# Editing a minibinder against adenosylcobinamide kinase

The starting design is a 63-residue minibinder that lays two helices against its target, adenosylcobinamide kinase from Sulfoacidibacillus.

Target: MHLVIGGARSGKTAYAERVALATAERLQVPVTYIATGIALDAEMEARIARHQEARAREFLLCEFPRHLHENLAALDEREHGVLLIDCLSTYLGTLSYDLGDTSSEAMLFDAGMQLIEEIKRYPFPVVVVTTEVGMGIVPLYESARVYRDALGRVNAHFAEMATDVTWLMSGIALALKRNGDLSPCCEIWPMPR

Starting design: MTKDYRERKKEQKKALKRIVKQAKKDFKKAYKAAKGKKSKEKLEKEYAAFLLWASIQMDMLNN

In the first helix, binder R8 pairs with target E45 and E63. In the second, binder W53, I56, Q57 and M60 cover a surface including target I38, T90, T94 and Y97. All structures and outcomes here are model predictions, untested by experiment.

## Trial 1: A49→R

Binder A49, in the second helix, rests against target Y97. Is A49→R predicted to bind better, worse or the same? Far better, and it becomes the working design. Arginine reaches target G100 and S143 and forms a salt bridge with D101, replacing one from binder K45. Its length and charge likely suit this acidic spot.

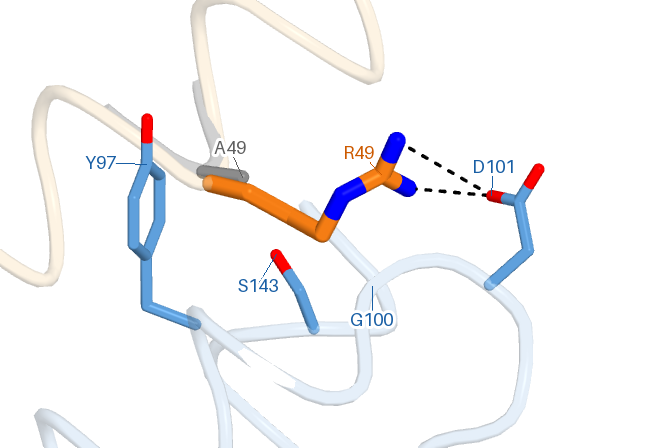
A49→R beside target Y97, G100, D101 and S143, with the old side chain gray, the new orange and target residues blue. These views use one predicted model apiece and draw its polar contacts as dashes; the text goes by what most predictions agree on, which may be fewer bonds.

## Trial 2: D4→E

Binder D4, in the first helix, touches target R57. Does D4→E compromise predicted recognition? Yes, so it is dropped. Glutamate leaves R57 and only grazes target R47 and H51, while binder Y5 and R8 lose contacts. The longer acid apparently fits less well.

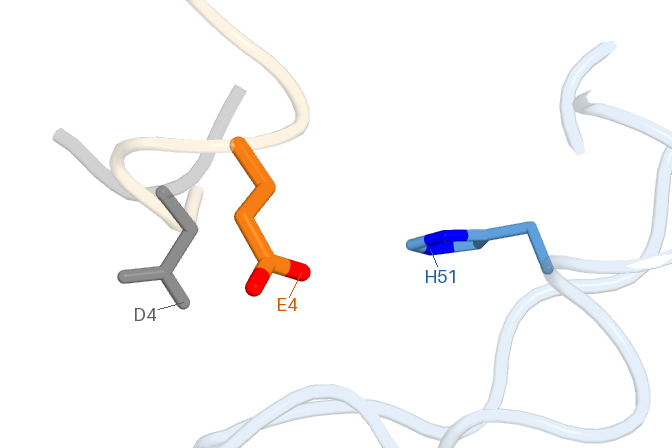
D4→E near target H51, with the old binder overlaid on the new pose.

## Trial 3: E11→Y

Binder E11, in the first helix, pairs with target R47 and touches I48. Is E11→Y predicted to be enhancing, neutral or detrimental? Roughly neutral, so E11 stays. The ring lies against target L40, M44, R47 and I48, perhaps offsetting the lost salt bridge.

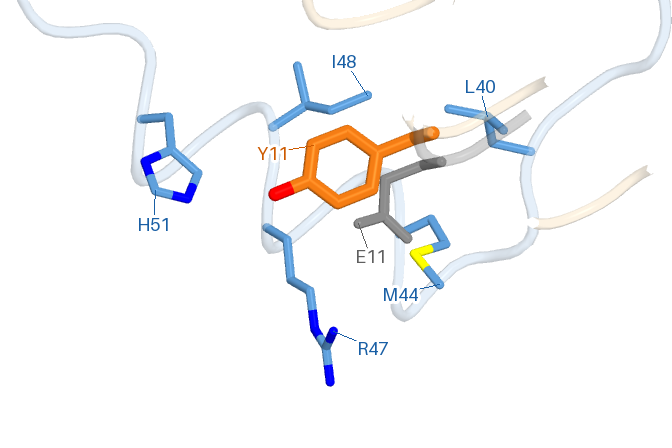
E11→Y among target L40, M44, R47 and I48.

## Trial 4: I56→T

Binder I56 sits against target T90 and Y147. Does I56→T send predicted binding up, down or leave it flat? Down, so isoleucine stays. Threonine keeps Y147 and makes a backbone hydrogen bond with T90, but probably offers too little nonpolar surface.

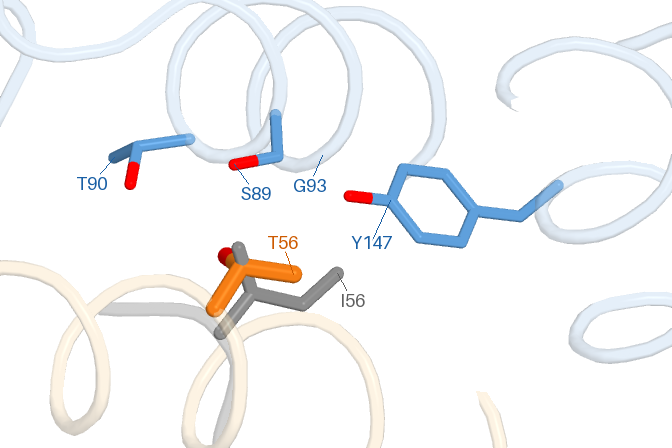
I56→T beside target T90 and Y147.

## Trial 5: A48→T

Binder A48, in the second helix, touches target Y141. Should A48→T bind more or less avidly? About equally, the model predicts, and alanine stays. Threonine keeps the same contact, suggesting room for a slightly larger residue.

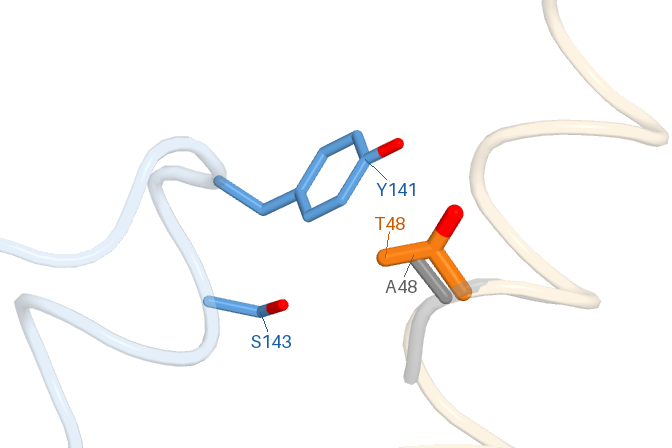
A48→T near target Y141 and S143.

## Trial 6: Q57→S

Binder Q57 hydrogen-bonds to target T94 and the backbone of I38. Is Q57→S expected to bind better, worse or the same? Far worse, and it is discarded. Serine loses both bonds and only brushes I38, presumably too short to bridge the gap.

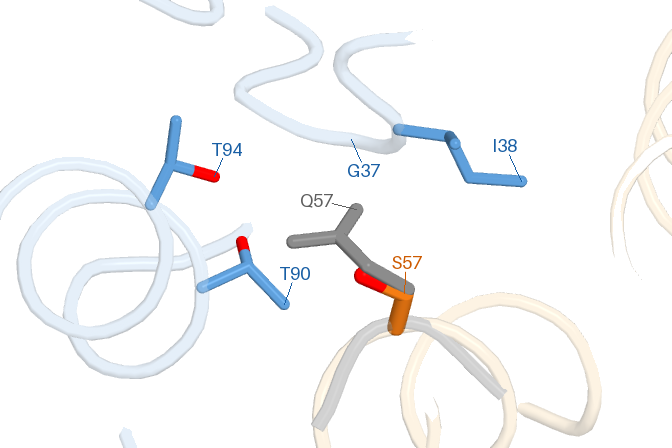
Q57→S with target I38, T90 and T94.

## Trial 7: T2→S/D4→Y

Near the binder's N-terminus, T2 grazes target E17 and D4 touches target R57. Does T2→S/D4→Y compromise recognition? No, predicted recognition improves, and both edits join the working design. Serine makes a backbone hydrogen bond with target E58. Tyrosine hydrogen-bonds to target E45 and R57 and lies against I48 and Q52. A ring with a polar tip plausibly suits this mixed surface, though neither edit is tried alone.

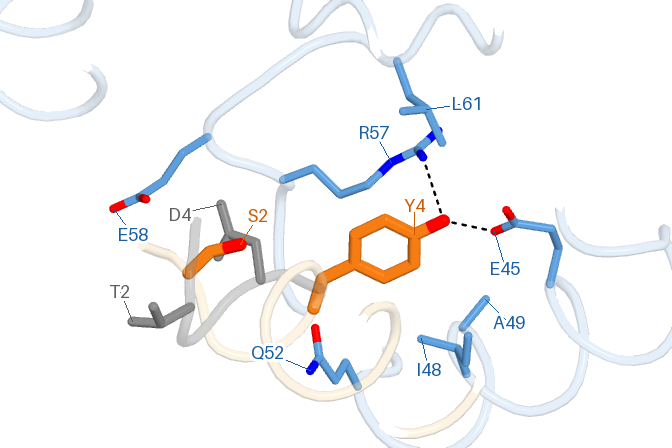
T2→S/D4→Y with target E45, I48, Q52, R57 and E58.

## Trial 8: E11→Y/L52→R

Binder E11 contacts target L40, R47 and I48, while binder L52 touches target A144. Is E11→Y/L52→R enhancing, neutral or detrimental to predicted affinity? Detrimental, so neither is kept. Tyrosine packs as in trial 3, and arginine still meets A144. Since tyrosine alone was neutral earlier, suspicion falls on placing an unpaired charge against that small nonpolar residue.

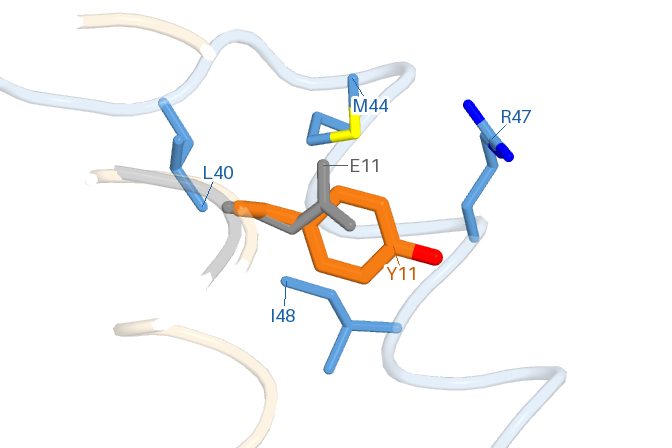
E11→Y beside target L40, M44, R47 and I48.

## Trial 9: E11→Y/I56→L

Binder E11 pairs with target R47, and binder I56 contacts target T90 and Y147. With E11→Y/I56→L, is predicted binding up, down or flat? Sharply down, and both are dropped. Tyrosine touches target M44 and I48. Leucine keeps Y147, but it and binder Q57 both lose T90. Together with trial 4, this suggests that isoleucine's shape matters as well as its hydrophobicity.

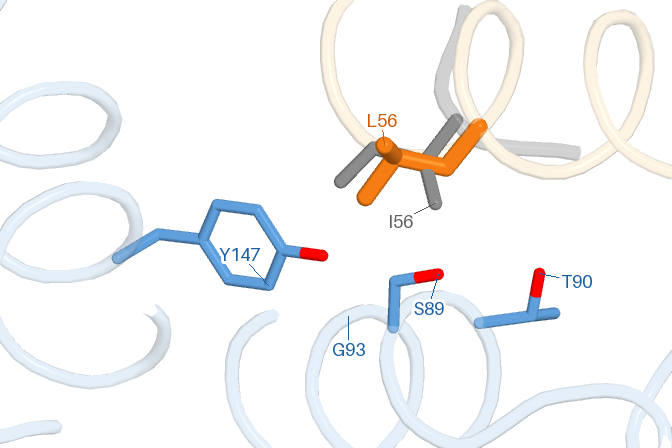
I56→L near target T90 and Y147.

## Trial 10: L16→H/R49→K

Binder L16, in the first helix, grazes target I38; binder R49 contacts target Y97, G100, D101 and S143. Is L16→H/R49→K predicted to bind more or less avidly? Much less, so neither stays. Histidine settles against I38, while lysine keeps only the D101 salt bridge. Charge alone may not replace arginine's broad, flat tip, although histidine could share the blame.

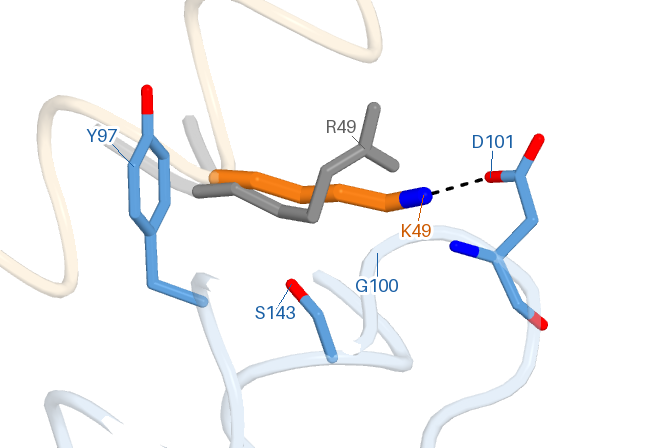
R49→K with target Y97, G100, D101 and S143.

## Trial 11: E7→P

Binder E7 only skims target I48. Is E7→P modelled as better, worse or the same? Far worse, and it is rejected. Proline makes no lasting target contact, the binder shifts, and its Y4 and R8 lose packing. Lacking a backbone NH, proline probably distorts the first helix.

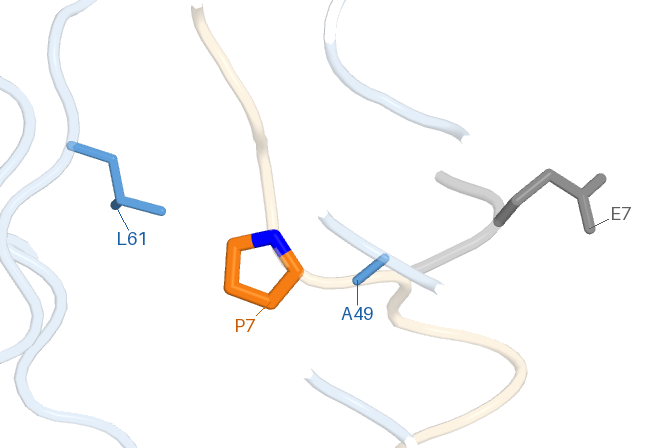
E7→P near target A49 and L61, with the old binder overlaid on the new pose.

## Trial 12: E11→Y

Binder E11 still contacts target L40, R47 and I48. Does E11→Y alone compromise recognition in this working design? No, predicted recognition is essentially unaffected, and glutamate stays. Tyrosine again trades the salt bridge for packing, here on target L40, M44 and I48. This points to the accompanying edits as the likely problems in trials 8 and 9.

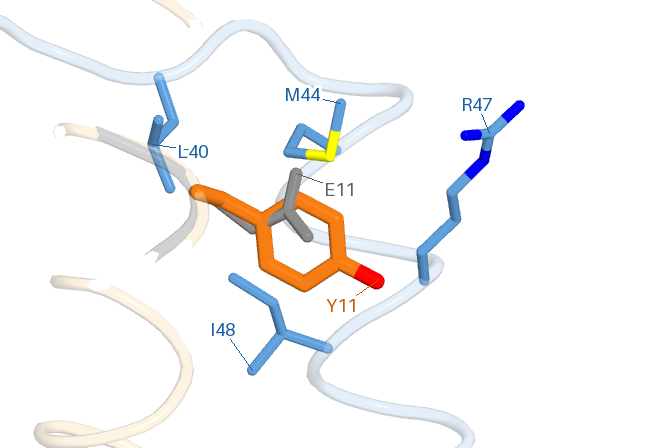
E11→Y with target L40, M44, R47 and I48.

## Trial 13: F50→K

Binder F50, in the second helix, leans on target Y97. Is F50→K expected to be enhancing, neutral or detrimental? About neutral, so the working design stands. Lysine preserves the contact and adds a hydrogen bond to Y97, suggesting that a ring is optional here.

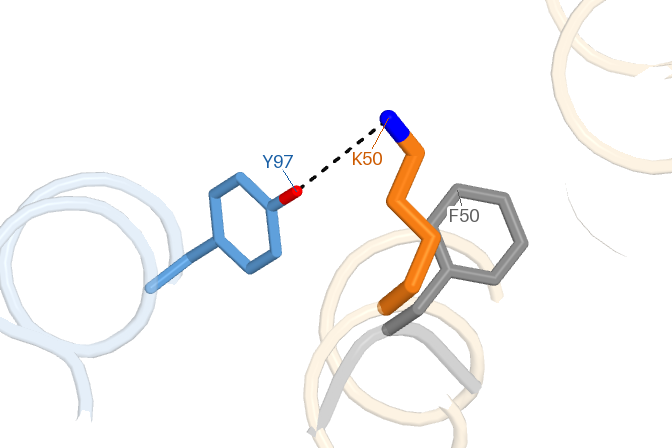
F50→K beside target Y97.

## Trial 14: R49→A/W53→F

Binder R49 pairs with target D101. Binder W53 lies against target I38, T94 and Y97, hydrogen-bonding to T94. Does R49→A/W53→F move predicted binding up, down or nowhere? Far down, so both are discarded. Alanine retains only Y97. Phenylalanine keeps the packing and adds target L40, but cannot donate the hydrogen bond. Undoing trial 1 might explain the whole drop, leaving tryptophan's contribution uncertain.

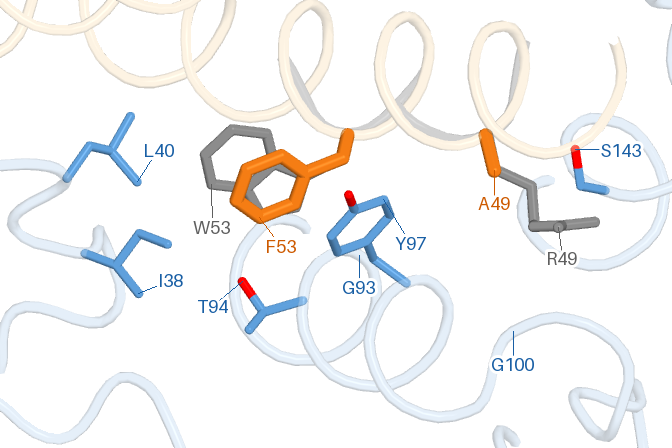
R49→A/W53→F with target I38, L40, T94, Y97, G100 and S143.

## Trial 15: R8→M/E11→K

Binder R8 pairs with target E63 and touches I48 and L61; binder E11 pairs with target R47. Should R8→M/E11→K bind more or less avidly? Far less, by prediction, and neither is kept. Both salt bridges vanish. Methionine meets only target L40, and lysine touches target M44 while bringing positive charge near R47. Lost attraction and new repulsion may both contribute.

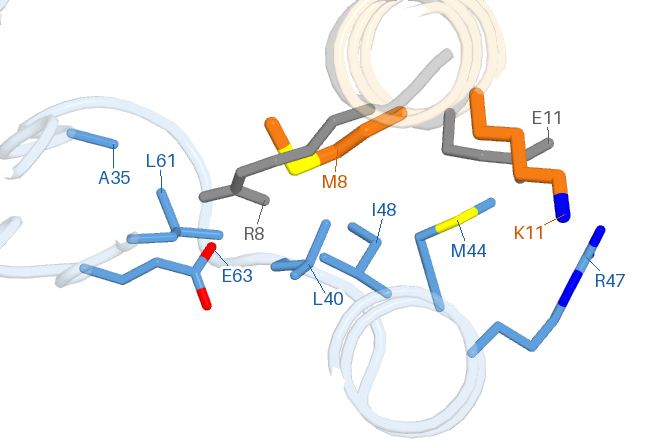
R8→M/E11→K with target L40, M44, R47, L61 and E63.

## Trial 16: F50→K/N63→D

Binder F50 touches target Y97, and the binder's C-terminal N63 hydrogen-bonds to the backbone of target R9 and S10. Is F50→K/N63→D predicted to be better, worse or the same? Better, and both are kept. Lysine behaves as in trial 13, where it was neutral, so aspartate likely drives the gain. It keeps the backbone bonds and adds hydrogen bonds to target T13 and a salt bridge with K12. This glycine-rich loop resembles a phosphate-binding site, which would suit a negative charge.

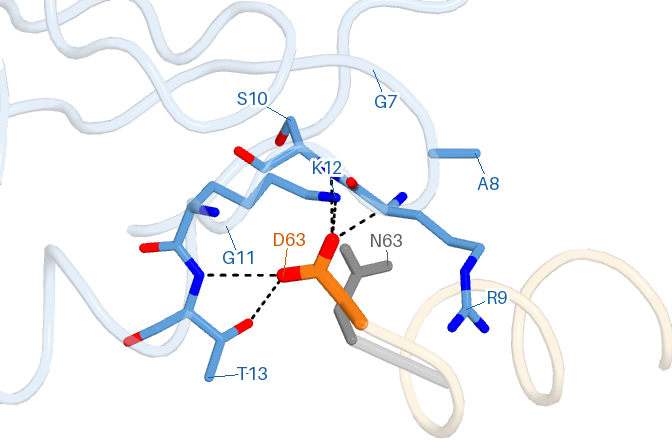
N63→D against target R9, S10, K12 and T13.

## What this target wants

The best design carries T2→S/D4→Y/A49→R/F50→K/N63→D. It is predicted to bind far better than the start, with a confidently modelled interface.

Final design: MSKYYRERKKEQKKALKRIVKQAKKDFKKAYKAAKGKKSKEKLEKEYARKLLWASIQMDMLND

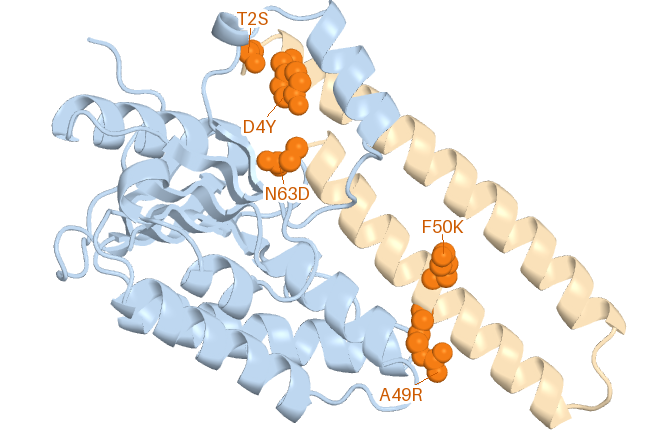
The final complex, with the target pale blue, the binder pale orange and changed side chains as orange spheres.

Along the binder's second helix, the predictions favor arginine at 49 for target D101, isoleucine at 56 against target T90 and Y147, and glutamine at 57 bridging target I38 and T94. They also support an acid at binder position 63, beside target K12. With less certainty, because the edits came in pairs, they favor binder S2 with Y4, R8 facing target E45 and E63, nonpolar L52 and aromatic W53.

Binder position 11 tolerates tyrosine, 48 threonine and 50 lysine. The predictions argue against proline at 7, glutamate at 4, smaller residues at 49, 56 or 57, and probably leucine at 56 or positive charge at 11 or 52.